Side-chain variants of a minibinder against an Actinomycetota ankyrin repeat domain-containing protein

The starting design was a 94-residue minibinder that laid its first and fifth helices against an ankyrin repeat domain-containing protein from Actinomycetota. All structures and binding outcomes described here came from computational prediction, not measurement.

The target sequence, possibly a single domain of the protein, was: MSASDQLSLTLGPCFAVAVEDRFSPGLTGRTDRDYLSPPQPRDDALTLAALLLDSGADLDGDGPWQRALAGGRRTVRLVETDD

The starting binder sequence was: SEERRSLIKLIVGLLRHVDLEALGGIAAALQAAGSADEIREALKREVRRHVPHPEAHRLADRIADDHSARAMYVVARNLKQAFEHRLQEQRADQ

Predicted structure:
């Protein structure tokens, strides 16, 4: 395994967790929210995504995944970051 | 992986018992720790300090005792990120 291959494995692709909260207009008074996590290794991002979905499930893939909110909906997905 | 599956279930369970103030205190203590073993000790200590529920204490113990050193750094990162996200939710609602 070359030094270049070793560095690539160490750095690996990173993912941010993107969260979109959308609320029914006019009924909730709540404002739509967006959140983007810091970039992190894929398995760490999947764990964070599960936490934000309030799910004990072992997620796979990049999403999107959704959960209900009071008066709205949360959509969570992974976004690959190029570093 | 089975370790990640276990961690997700335990962390989700733990987070259901903690409010924003408790989560901030727990996350800060884990960030100040200098090693995986210090993270294990800080998690058990700080959950007991901030959260009165025995189920939360049992969940903290399982997280700390049943998982690898690498998993401890993941726990610290995820609790910090969960705190930052909850803090952002609170600010957006104000």
């Amino acid at each position: 395994m070359s030094a270049s291959d070793q560095l690539s494995l160490t750095l690996g692709p990173c993912f941010a967790v993107a969260v979109e909260d959308r609320f029914s207009p006019g009924l909730t008074g709540r404002t739509d929210r967006d959140y983007l996590s810091p970039p992190q290794p894929r398995d760490d991002a999947l764990t964070l995504a599960a936490l934000l979905l309030d799910s004990g499930a072992d997620l796979d893939g990049d999403g999107p995944w959704q959960r209900a909110l009071a008066g709205g909906r949360r959509t969570v997905r992974l976004v690959e970051t190029d570093d | 992986s089975e370790e990640r599956r276990s961690l997700i279930k335990l962390i989700v369970g733990l987070l259901r018992h903690v409010d924003l103030e408790a989560l901030g205190g727990i996350a800060a203590a884990l960030q100040a720790a200098g090693s995986a073993d210090e993270i294990r000790e800080a998690l058990k200590r700080e959950v007991r300090r901030h959260v009165p529920h025995p189920e939360a204490h049992r969940l903290a113990d399982r997280i700390a005792d049943d998982h690898s050193a690498r998993a401890m750094y993941v726990v610290a990162r995820n609790l910090k990120q969960a705190f930052e996200h909850r803090l952002q939710e609170q600010r957006a609602d104000q």

The binder's first helix lay along a target helix bearing Thr47, Ala50 and Leu51 and the following loop, which carried Asp54 and Asp58. Its fifth helix ran from the target's Asp44, past Tyr35, to a basic patch formed by Arg30, Arg33 and Arg74. Each variant was compared with the parent sequence, the best design up to that point, and its mutations were carried forward only if it ranked better.

The first variant, D93Y, replaced a binder aspartate that formed salt bridges with the target's Arg30 and Arg33. It ranked far worse. Tyr93 lay against Arg30 and hydrogen-bonded to it but lost Arg33, suggesting that a neutral ring was a poor substitute for a negative charge between these arginines.

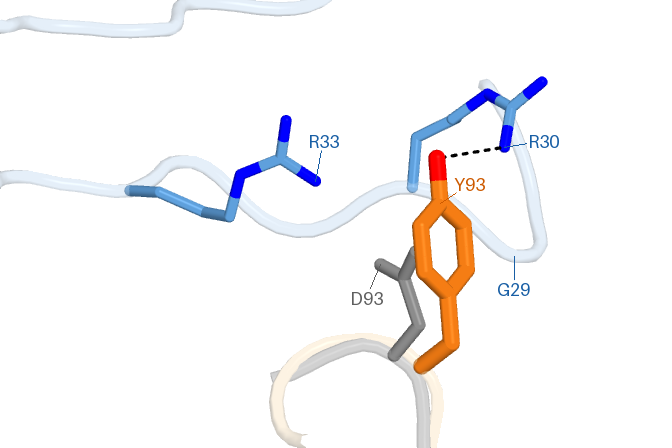
D93Y beside target Arg30 and Arg33, with the old side chain in gray, the new one in orange and target residues in blue. Throughout, dashed lines are the polar contacts of just the one model drawn; the text counts only contacts that most of the models share.

R5K exchanged a first-helix arginine that rested on the target's Asp58 and paired with its charge. Predicted binding was essentially unchanged. Lys5 still touched Asp58 without the salt bridge, so that particular pairing probably contributed little.

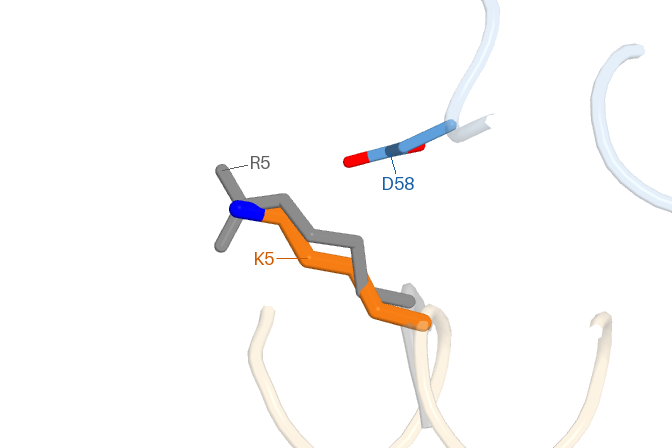
R5K beside target Asp58.

In the fifth helix, V74R replaced a valine that only grazed the target's Asp44. The variant ranked about level with the parent sequence. The new arginine formed a salt bridge with Asp44, and binder Arg16 gained a hydrogen bond to the backbone of target Asp54. The cost of desolvating and ordering a long, charged side chain may have offset these additions.

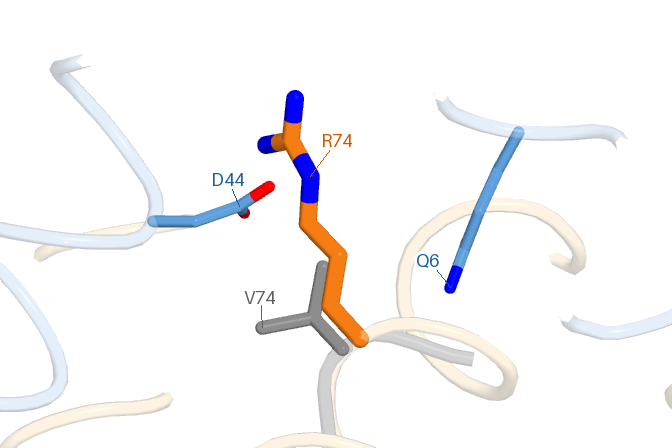
V74R with target Gln6 and Asp44.

H85Y altered a histidine seated against the target's Tyr35 and Leu52, and the result was a predicted loss. Tyr85 kept both neighbours, reached target Val19, and hydrogen-bonded to target Asp21 and Arg74. These added contacts did not explain the loss, although the larger ring may have fitted less comfortably.

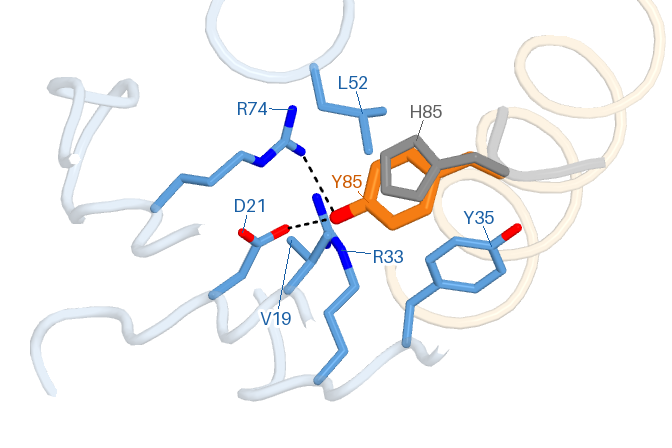
H85Y among target Val19, Asp21, Tyr35, Leu52 and Arg74.

V12T changed a first-helix valine that touched the target's Leu51 and Asp54. It produced a large predicted gain and entered the parent sequence. Thr12 lay against target Asp54 and Gly56. Nearby, binder Ile8 reached target Asp58 and binder Arg16 bonded to the Asp54 backbone, while binder Lys9 lost Gly56. Threonine resembles valine in shape but carries a hydroxyl, which plausibly suited this polar loop.

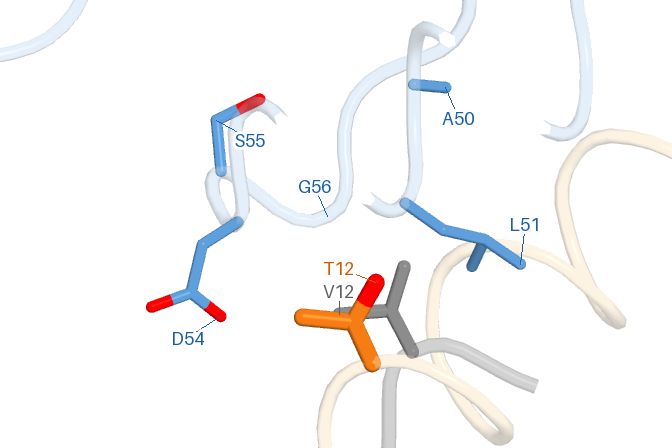
V12T with target Leu51, Asp54 and Gly56.

I11W+D93Q combined a mutation of the isoleucine resting on target Leu51 with one of the aspartate paired with target Arg30 and Arg33. This variant was expected to be a much weaker binder. Trp11 stayed on Leu51, joined by binder Leu15, and binder Tyr73 reached target Ala3 and Leu7, but Gln93 scarcely met either arginine. Lost salt bridges were the likely cause, given D93Y, though the tryptophan's effect was not isolated.

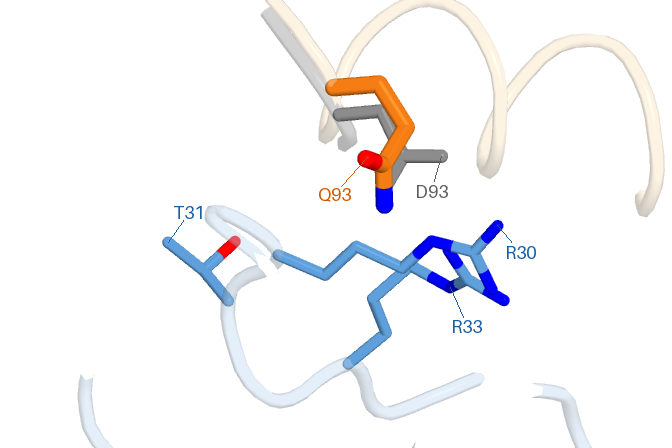
D93Q near target Arg30, Thr31 and Arg33.

I11M+A82V changed the same isoleucine on target Leu51, along with a fifth-helix alanine that had no consistent partner. Predicted binding improved, and both mutations were kept. The binder's Met11, Val82 and Leu15 all contacted Leu51. Fuller enclosure of that leucine from both helices probably helped, but neither mutation could be credited alone.

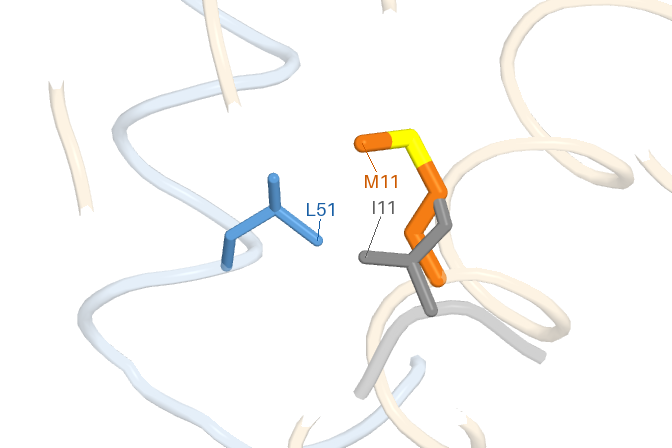
I11M beside target Leu51.

I8N put an amide in place of an isoleucine nestled among the target's Thr47, Ala50, Gly56 and Asp58. It ranked worse. Asn8 retained Ala50 and Gly56 and hydrogen-bonded to the backbone of target Ala57, while the backbone of binder Ser1 bonded to Asp58. These polar links apparently did not repay the lost nonpolar packing.

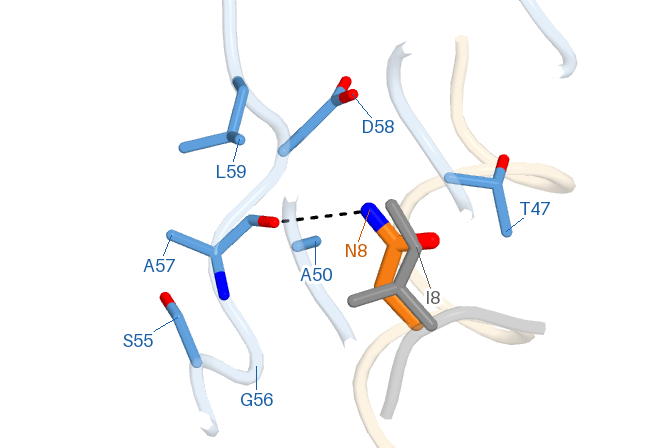
I8N with target Thr47, Ala50, Gly56, Ala57 and Asp58.

V82K+D93L replaced the valine on target Leu51 and the aspartate bridging target Arg30 and Arg33. Predicted binding was sharply reduced. Lys82 kept Leu51, bonded to its backbone and formed a salt bridge with target Asp54, and binder Val74 reached target Thr47. Leu93, however, merely leaned on Arg30. The missing negative charge again offered the simplest explanation, although the lysine may have contributed.

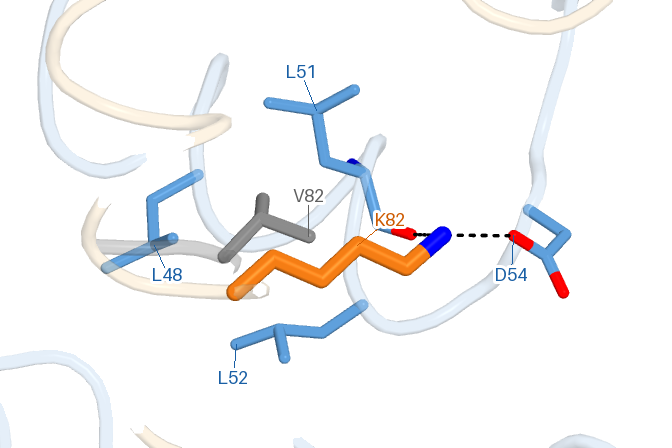
V82K with target Leu48, Leu51, Leu52 and Asp54.

T12K+H85F altered the threonine beside target Asp54 and Gly56 and the histidine on target Tyr35 and Leu52. The pair ranked below the parent sequence. Lys12 touched Asp54 and bonded to its backbone, and Phe85 added target Val19 and Arg74 to the histidine's partners. Binder Arg5 gained a salt bridge with target Asp58, but binder Ile8, Leu15 and Arg16 lost contacts. Either larger side chain could have disturbed the fit.

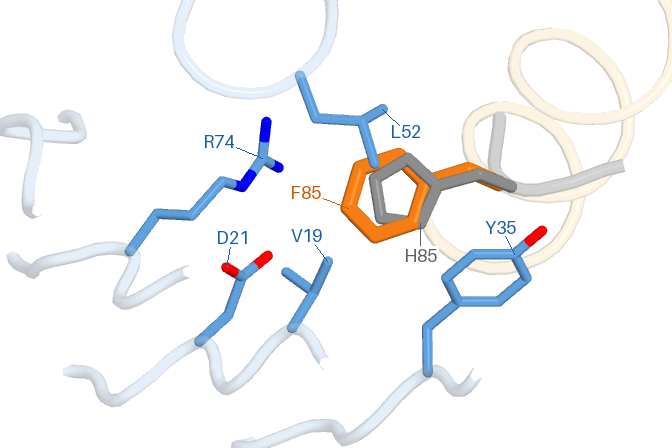
H85F among target Val19, Tyr35, Leu52 and Arg74.

T12V returned the threonine at target Asp54 and Gly56 to valine, and was expected to give a weaker binder. Val12 touched target Leu51 and Asp54 but not Gly56, and binder Ile8 lost target Asp58. This reversal supported the inference that a small polar residue seated the helix better against the loop.

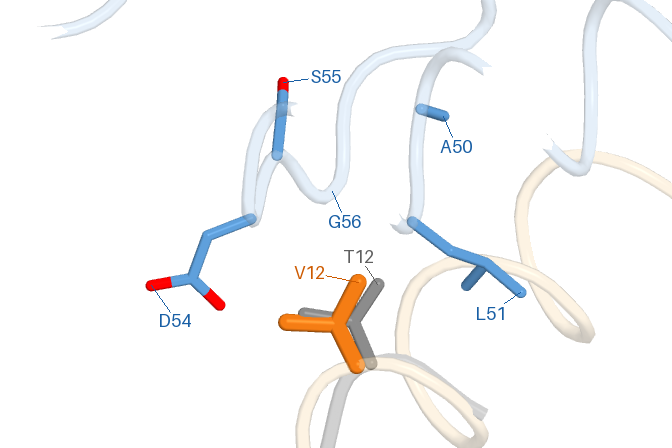
T12V with target Leu51, Asp54 and Gly56.

I8L substituted an isomer for the isoleucine contacting target Thr47, Ala50, Gly56 and Asp58. A predicted loss followed. Leu8 traded Gly56 for target Leu51, while binder Leu15 left Leu51 and binder Arg4 lost a hydrogen bond to the backbone of target Leu59. Shape therefore seemed to matter here as well as hydrophobicity.

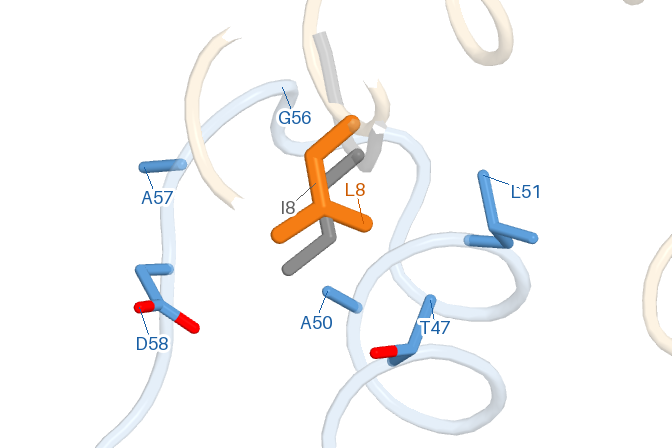
I8L with target Thr47, Ala50, Leu51, Gly56 and Asp58.

I8G removed that same side chain from the junction of the target's helix and loop. Predicted binding was reduced. Gly8 only brushed target Leu51 and Ser55, and binder Thr12 shifted from target Gly56 to Ser55, bonding to its backbone. Like asparagine and leucine, glycine presumably could not fill the site as isoleucine did.

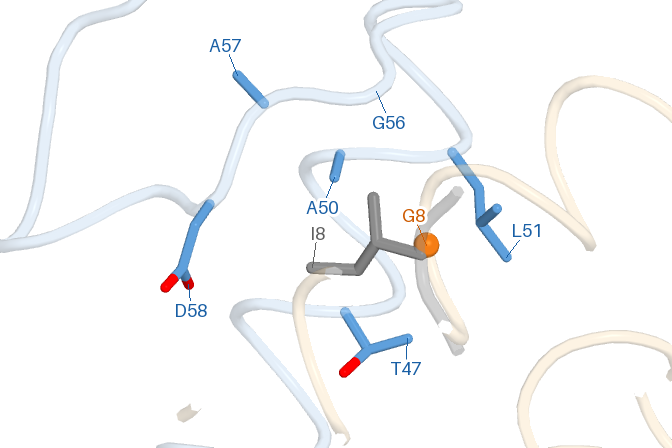
I8G with target Thr47, Ala50, Leu51 and Gly56.

R77M replaced a fifth-helix arginine that lay against target Gln40 and formed a salt bridge with target Asp44. The ranking hardly moved. Met77 rested on Asp44 without any charge pairing, which suggested, as V74R had, that a salt bridge there was worth little.

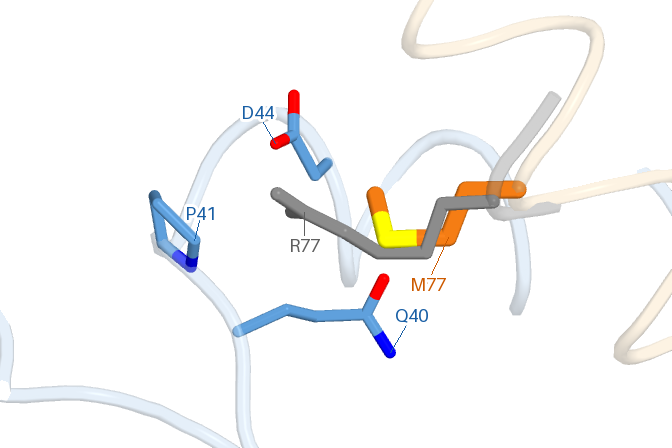
R77M near target Gln40, Pro41 and Asp44.

N78L changed the neighbouring asparagine, which touched target Leu51. The variant ranked better and became the parent sequence. Leu78 spread across the target's Thr47, Leu48 and Leu51. Covering this largely nonpolar helix face probably outweighed the contacts given up by binder Arg4, Arg77 and Val82, with target Leu59, Gln40 and Leu51 respectively.

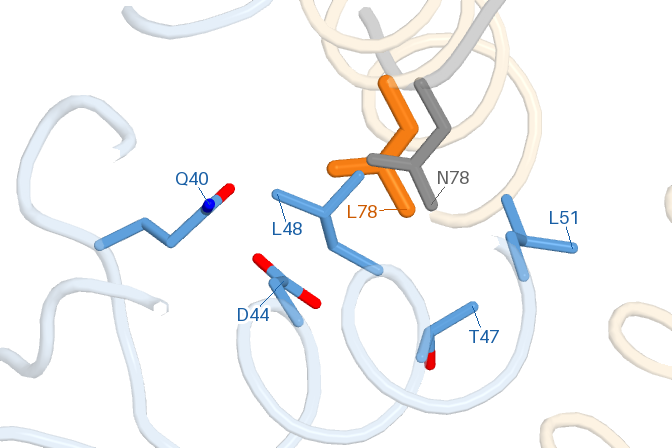
N78L with target Thr47, Leu48 and Leu51.

A76G trimmed a fifth-helix alanine that made no persistent contact with the target. Predicted binding stayed about the same. Gly76 likewise found no partner, consistent with a position outside the interface.

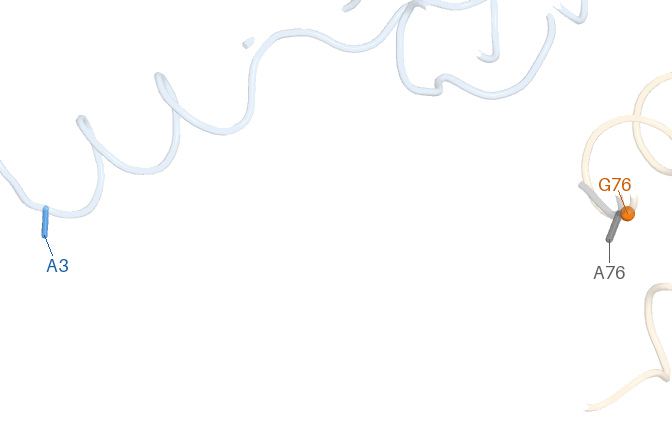
A76G with target Ala3.

The best design overall carried I11M+V12T+N78L+A82V. It ranked far better than the starting design, and its interface was predicted with confidence. Its sequence was: SEERRSLIKLMTGLLRHVDLEALGGIAAALQAAGSADEIREALKREVRRHVPHPEAHRLADRIADDHSARAMYVVARLLKQVFEHRLQEQRADQ

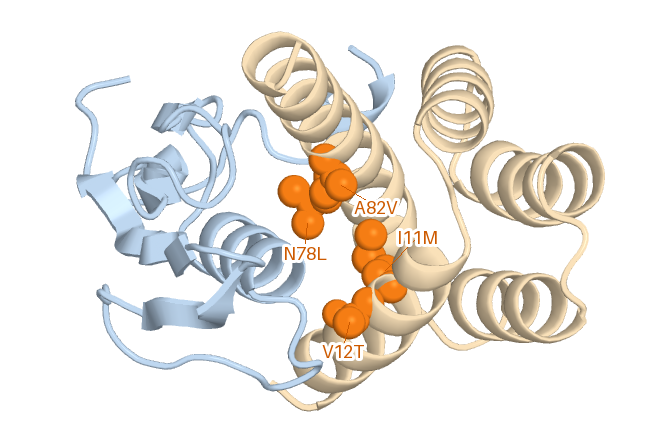
The final complex, with the target in pale blue, the binder in pale orange and side chains that differ from the start as orange spheres.

Taken together, the predictions favored nonpolar cover for the target helix around Leu51, supplied by binder Leu78 and by Met11 and Val82, which were introduced only as a pair. Toward the adjoining target loop they favored compact, beta-branched binder residues: isoleucine at position 8 and the more polar threonine at position 12. At the other end of the site they favored binder His85 against target Tyr35 and Leu52, and a negative charge at binder position 93 facing target Arg30 and Arg33.

The predictions argued most strongly against neutralizing binder Asp93, since every variant lacking it ranked far worse. They also disfavored larger rings at position 85, valine at position 12, and a polar, absent or differently branched side chain at position 8, while tolerating the mutations tried at positions 5, 74, 76 and 77. Extra hydrogen bonds or salt bridges did not reliably bring a predicted gain, and matching each side chain's shape and polarity to its patch of the target appeared to matter more.